The binder covered a broad face of a DUF1579 domain-containing protein from Pseudomonadota. This surface was built mostly from strands, rich in aromatic and aliphatic side chains, with loops and several charged residues around them.

Target sequence: MKLLGFLEGRWSGTAPDGSIFYEAYDRPDAFTLRSRRYKDARFAEETDGSVVSLKNGQITSTWGKYVWRATGVSDGFASFEPVNAPSAFAWRRIDADTVEVTQKWTDEKGLVQSYALELRRVR

The starting design was a minibinder of 94 residues: MSVREERERFIEGIRREREKFLERYRGSEDERRARRIAEAVREFLRNAPEDKGPRQLFRDLQTYLVEKGLFGPPSSPESRLARDFLEDVDDLLE

All structures and effects on binding described here were computed, and none was measured in a laboratory. The binder met the target mainly through helix 3, helix 4 and the loop connecting them. Each variant was made from the running best, initially the starting design, and compared with it. Substitutions always refer to the binder.

The first variant was E29W+R33I+P74T. Binder E29 had formed a salt bridge with target K39, R33 had grazed target D17 and S19, and P74 had rested on target V101. Together these substitutions were predicted to weaken binding greatly. T74 reached target F21, V101 and L117, but neither W29 nor I33 found a steady partner. Trading charged residues for unpartnered hydrophobic ones may have been costly, though no single substitution could be blamed.

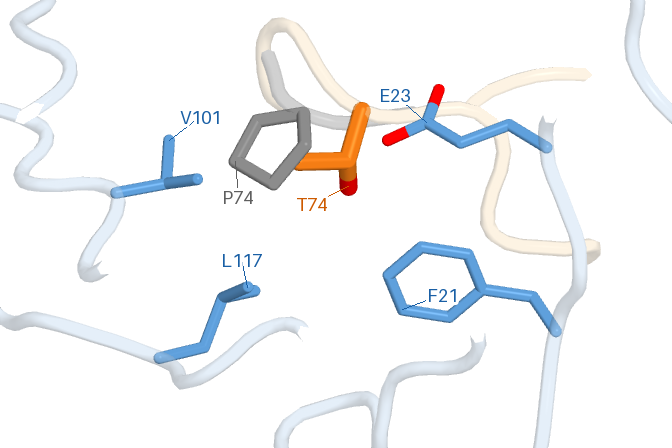
P74T is shown with target F21, E23, V101 and L117, the old side chain in gray, the new one in orange and target residues in blue. Each close-up shows one of several predicted models, with close polar atoms joined by dashes; the text follows the consensus of the predictions, so the two can differ.

G69R changed a loop glycine that had only brushed target P16. From what the model said, it likely enhanced binding, and the variant became the running best. R69 lay against target P16 and Y115. Arginine has a long aliphatic stem and a flat tip, both suited to lying on rings, so it probably covered surface that glycine had left open.

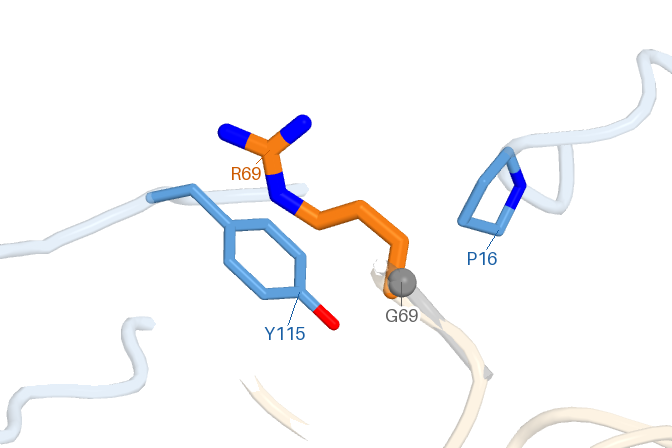
G69R is shown with target P16 and Y115.

P74L replaced a loop proline that, in the running best, leaned on target W63. With this substitution, the binder was expected to hold the target about as before, and the running best stood. L74 touched target V101 instead, apparently exchanging one hydrophobic contact for another of similar worth.

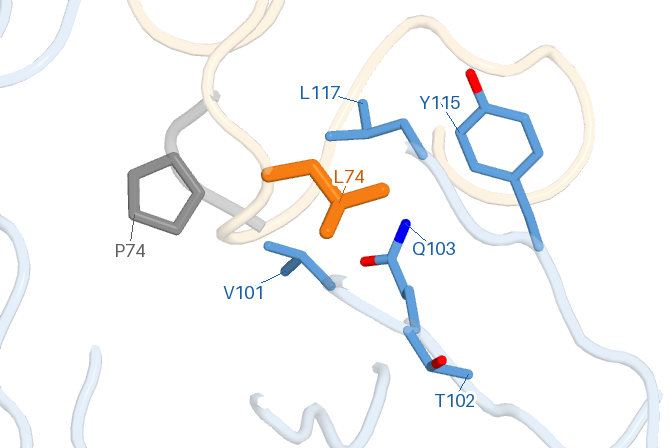
P74L is shown with target V101, T102, Q103, Y115 and L117, with the old binder laid onto the new pose.

R69N shortened the side chain lying on target P16 and Y115. When it was made, the binder was predicted to bind worse, so arginine stayed. N69 kept target P16 but lost Y115. Like glycine, asparagine seemed too short to span both rings.

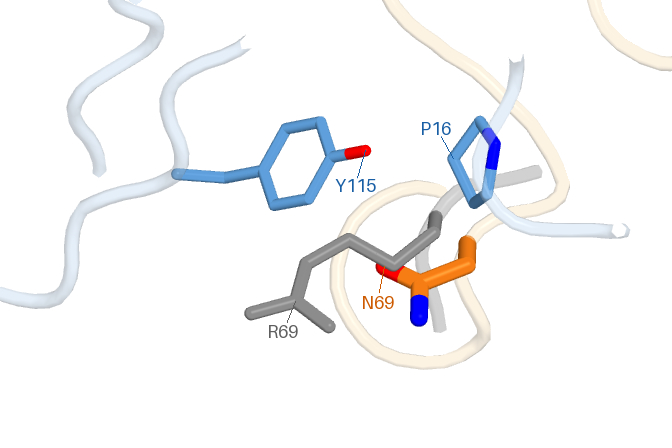
R69N is shown with target P16 and Y115.

S75P removed a loop serine that touched target F21 and hydrogen-bonded to target E23. This substitution left computed binding about as it was and was not kept. P75 made only glancing contact with target F21, R37 and L117. The hydrogen bond was apparently dispensable, or a stiffer loop made up for it.

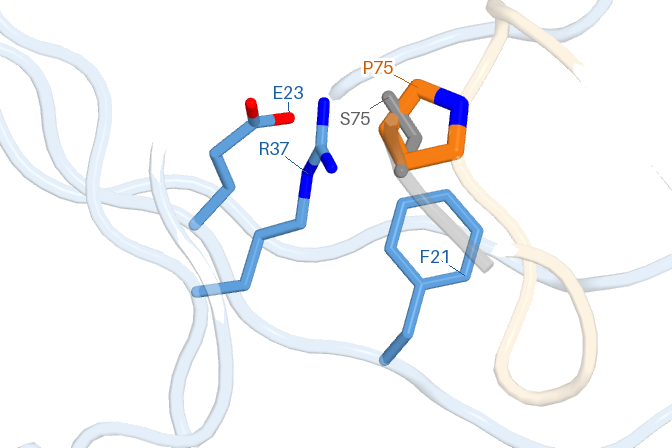
S75P is shown with target F21, E23 and R37.

Q62Y altered a helix 3 glutamine that hydrogen-bonded to target Y66 and nestled against Y66 and P86. The model indicated that it likely diminished binding by a large margin. Y62 sat on target A85 and P86, with no contact to Y66. The rigid ring probably could not fit where the slender amide had supplied both packing and a hydrogen bond.

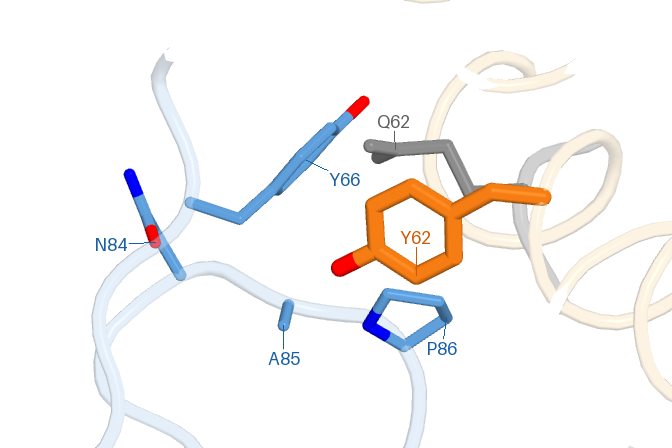
Q62Y is shown with target Y66, N84, A85 and P86.

Next came R69G+E78P+R80Y. Binder R69 had covered target P16 and Y115, E78 had sat near the like charge of target D17, and R80 had leaned on target D48. With this variant, the binder was expected to hold the target more loosely. G69 and P78 scarcely reached their former neighbors, while Y80 met target T47 and D48. Giving up R69 plausibly explained the loss, leaving the worth of the other substitutions unclear.

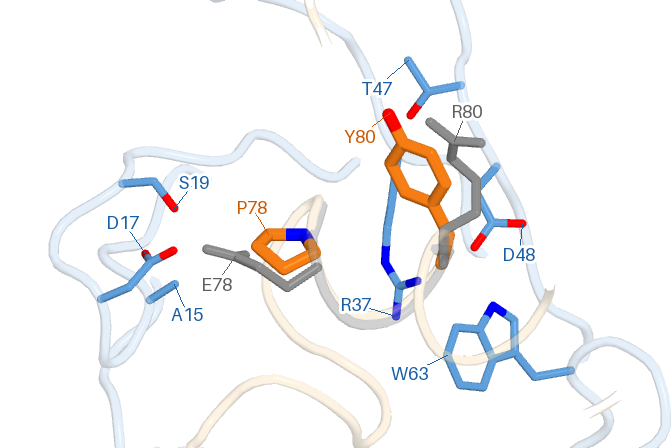
R80Y and E78P are shown with target A15, D17, S19, R37, T47, D48 and W63.

V66A trimmed a helix 3 valine set against target P86, S87 and W105. When it was made, the binder was predicted to bind far worse. A66 retained only target P86. Valine's branched side chain probably filled the space between the proline and tryptophan rings, which a lone methyl group could not do.

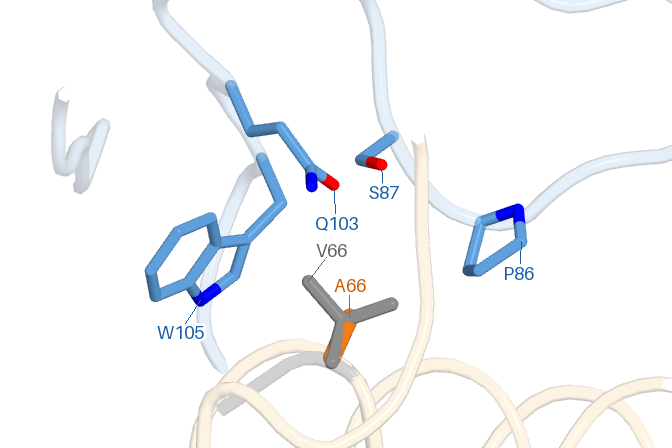
V66A is shown with target P86, S87, Q103 and W105.

R83L replaced a helix 4 arginine that formed a salt bridge with target D48 and lay across target W63, G64 and Y66. The substitution left predicted binding essentially unchanged and was not carried forward. L83 preserved the packing without the salt bridge, suggesting that arginine's aliphatic stem did much of the work here.

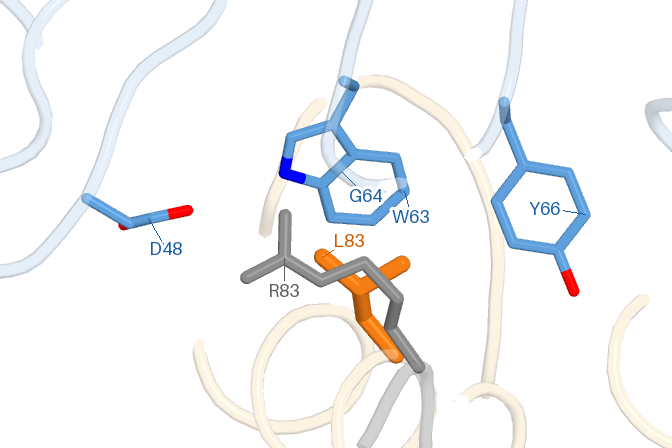
R83L is shown with target D48, W63, G64 and Y66.

P73A changed a loop proline resting on target V101 and Q103. According to the model, it likely had little effect on binding, and proline stayed. A73 settled against target W63 and W68, and its backbone hydrogen-bonded to target Q103. The loop seemed able to find a comparable seat nearby.

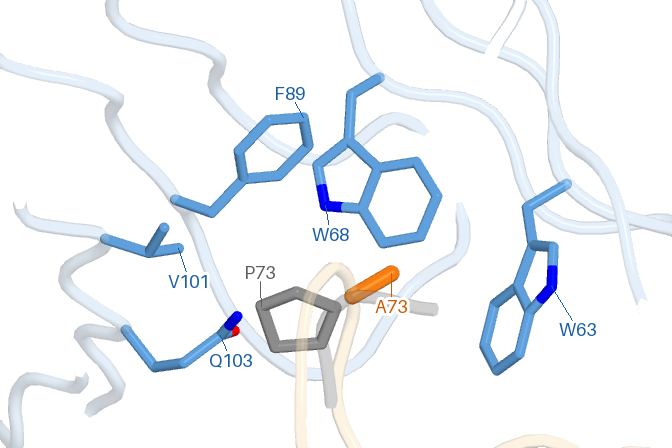
P73A is shown with target W63, W68, F89, V101 and Q103.

R36K altered the helix 2 arginine that formed a salt bridge with target D17. With lysine there, the binder was expected to hold the target much as before, and the running best stood. K36 hardly reached target D17. That ion pair probably added little, as is common where water competes for the charges.

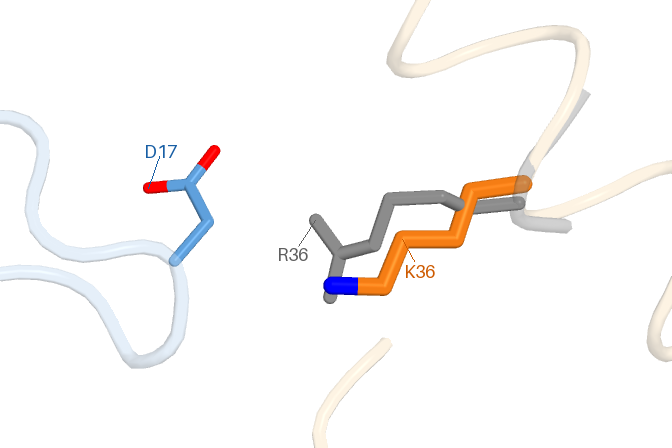
R36K is shown with target D17.

T63R+R69F+R80V followed. Binder T63 had skimmed target P86, W105 and T106, R69 had lain on target P16 and Y115, and R80 had touched target D48. With these substitutions, the binder was predicted to bind far worse. R63 remained marginal, V80 still met target D48, and F69 had no steady contact. Binder L70 took over target P16 and Y115, while binder S79 lost target W63. The loop may have been displaced, but the cause was not isolated.

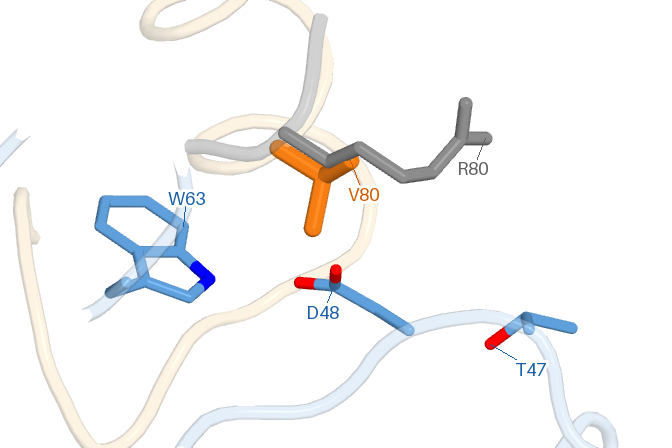
R80V is shown with target T47, D48 and W63.

In P74Q+S76H+R80Y, the outgoing proline had touched target W63, the serine had a backbone hydrogen bond to target R37, and the arginine had leaned on target D48. The combination strengthened computed binding and became the running best. Q74 met target V101, Q103 and L117, hydrogen-bonding to Q103, and H76 covered target A15, P16 and F21. Y80 lay against target R37, D48 and W63 and hydrogen-bonded to the backbone of target G49.

Broader coverage probably helped, but the credit belonged to the set. R80Y had also appeared in a variant predicted to bind worse, a reminder that a combined result says little about any one member.

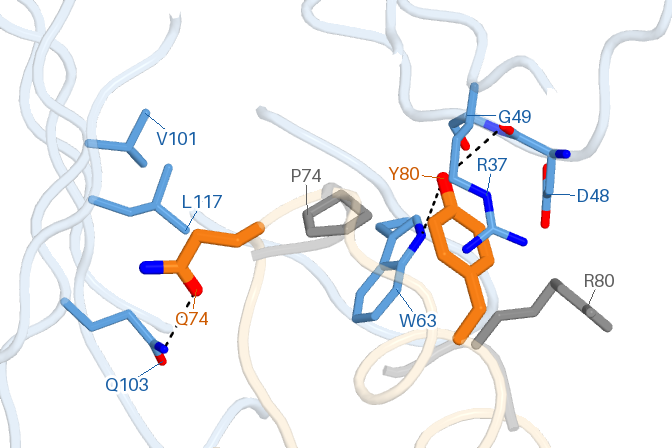
P74Q and R80Y are shown with target R37, D48, G49, W63, V101, Q103 and L117.

H76T changed the histidine now lying on target A15, P16 and F21. From what the model said, it likely enhanced binding, and it was carried forward as the running best. T76 kept the same partners. Meanwhile binder P73 shifted from target W68 and F89 to V101, Y115 and L117, and binder Q74 lost its hydrogen bond to target Q103. The compact threonine may have let the whole loop seat better.

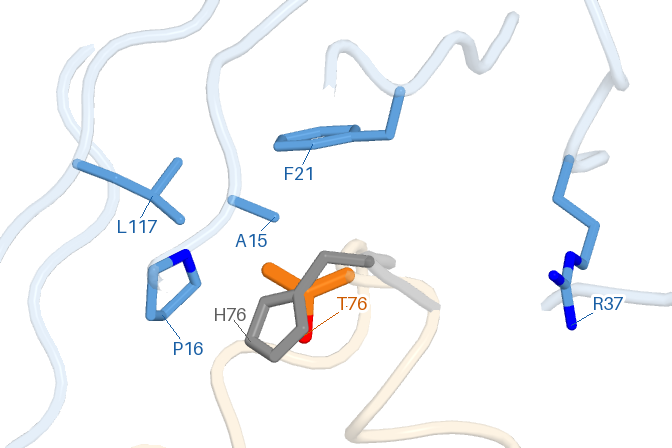
H76T is shown with target A15, P16, F21, R37 and L117.

R83W again replaced the arginine that paired with target D48 and stretched over target W63, G64 and Y66. With tryptophan there, the binder was expected to hold the target more loosely. W83 kept the packing partners but not the salt bridge, and binder P73 slipped off target Y115 and L117. Since leucine had given up the same salt bridge at no clear cost in an earlier design, bulk was the likelier problem.

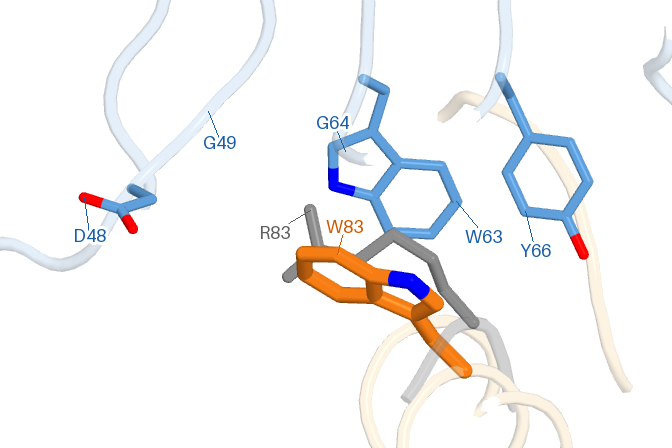
R83W is shown with target D48, G49, W63, G64 and Y66.

F71L+E78D+S79G came next. Binder F71 had contacted target W63, Y66 and P86, with a backbone hydrogen bond to target Q103; E78 had been near target D17; and S79 had touched target W63. When these substitutions were made, the binder was predicted to bind worse. L71 lost target Y66 but kept the rest, D78 still faced a like charge, and G79 only grazed target W63. Thinner packing on the aromatic cluster, or glycine loosening the helix, could have been responsible.

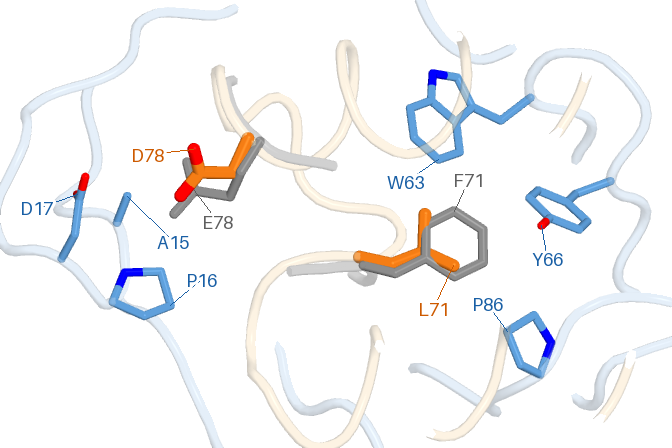
F71L and E78D are shown with target A15, P16, D17, W63, Y66 and P86.

G72M added a side chain where a loop glycine had just brushed target Q103. This substitution weakened predicted binding. M72 reached target P16, Y115 and L117, but binder P73 moved from target V101, Y115 and L117 to W68 and F89. Methionine appeared to compete with its neighbor for the same patch, so its new contacts brought no net benefit.

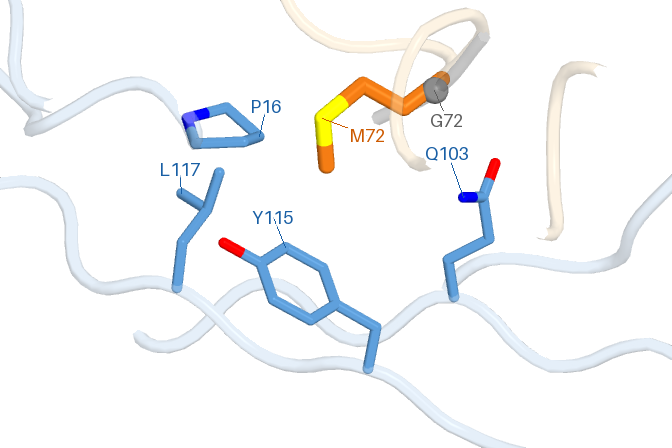
G72M is shown with target P16, Q103, Y115 and L117.

E87Q neutralized a helix 4 glutamate that rested on target G64 and K65 and hydrogen-bonded to the K65 backbone. The model suggested that it had no real effect on binding, and it was not kept. Q87 made the same contacts. An amide can also hydrogen-bond to a backbone, so the charge seemed unnecessary.

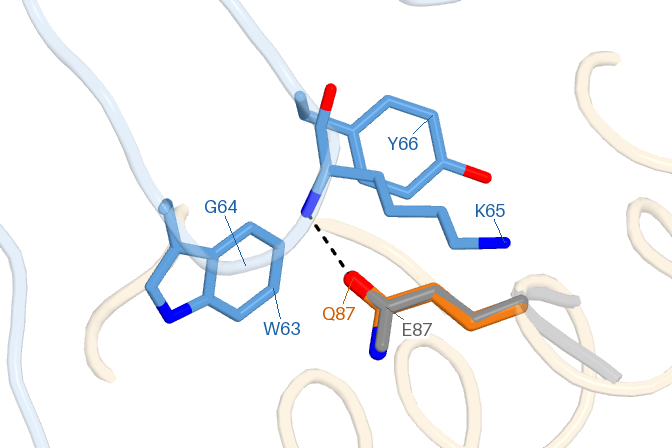
E87Q is shown with target W63, G64, K65 and Y66.

E29Y+E78P+D91E altered three acidic residues. Binder E29 had only faint contact with target K39, E78 lay near target D17, and D91 formed a salt bridge with target K65. With this variant, the binder was expected to hold the target far more loosely. None of the new residues had a steady contact, and binder P73 again left target V101, Y115 and L117. The lost salt bridge or proline's constraint on helix 4 may have contributed, but their effects could not be separated.

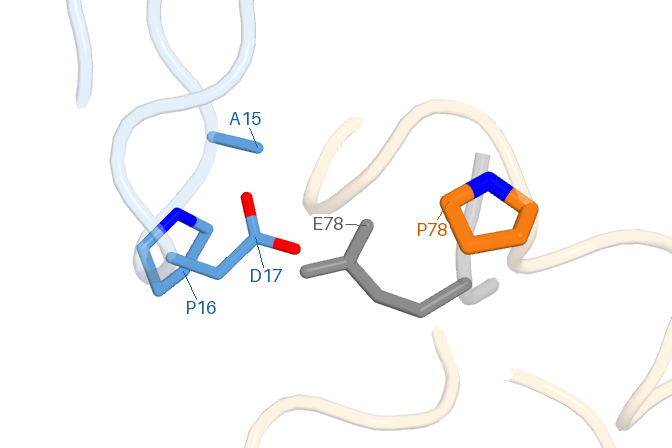
E78P is shown with target A15, P16 and D17.

The best design overall carried G69R+P74Q+S76T+R80Y. It was predicted to bind far better than the starting design, with a confidently modelled interface.

Final sequence: MSVREERERFIEGIRREREKFLERYRGSEDERRARRIAEAVREFLRNAPEDKGPRQLFRDLQTYLVEKRLFGPQSTPESYLARDFLEDVDDLLE

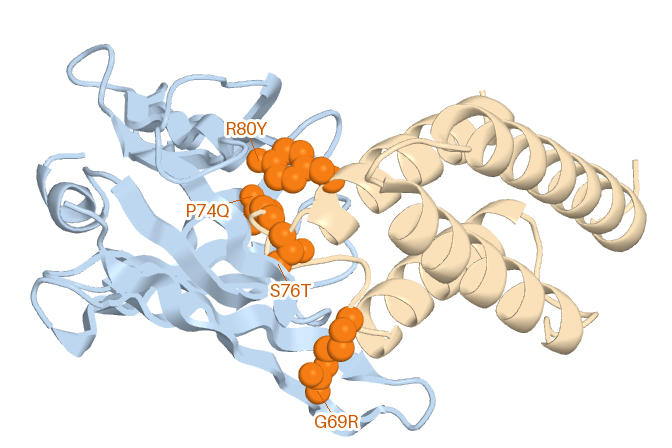
The whole final complex is shown with the target in pale blue, the binder in pale orange and the side chains that differ from the start as orange spheres.

For this target, the predictions favored close, well-sized packing. On helix 3, they favored glutamine at binder position 62, hydrogen-bonded to target Y66, and valine at 66, between target P86 and W105. In the loop, they favored a long arginine at 69 across target P16 and Y115, glycine at 72, and a compact threonine at 76 on target A15, P16 and F21. On helix 4, position 83 accepted arginine or leucine over target W63 and Y66. F71, Q74 and Y80 of the final binder all contacted target W63, although none of these residues was assessed in isolation.

The predictions argued against shrinking binder positions 66 or 69, placing tyrosine at 62 or tryptophan at 83, and crowding the loop at 72. Variants with an aromatic residue at 29 or proline at 78 also fared poorly, though always alongside other substitutions. The salt bridges from binder positions 36 and 83 and the charge at 87 each appeared dispensable, so the models favored getting side-chain size and fit settled before adjusting charge.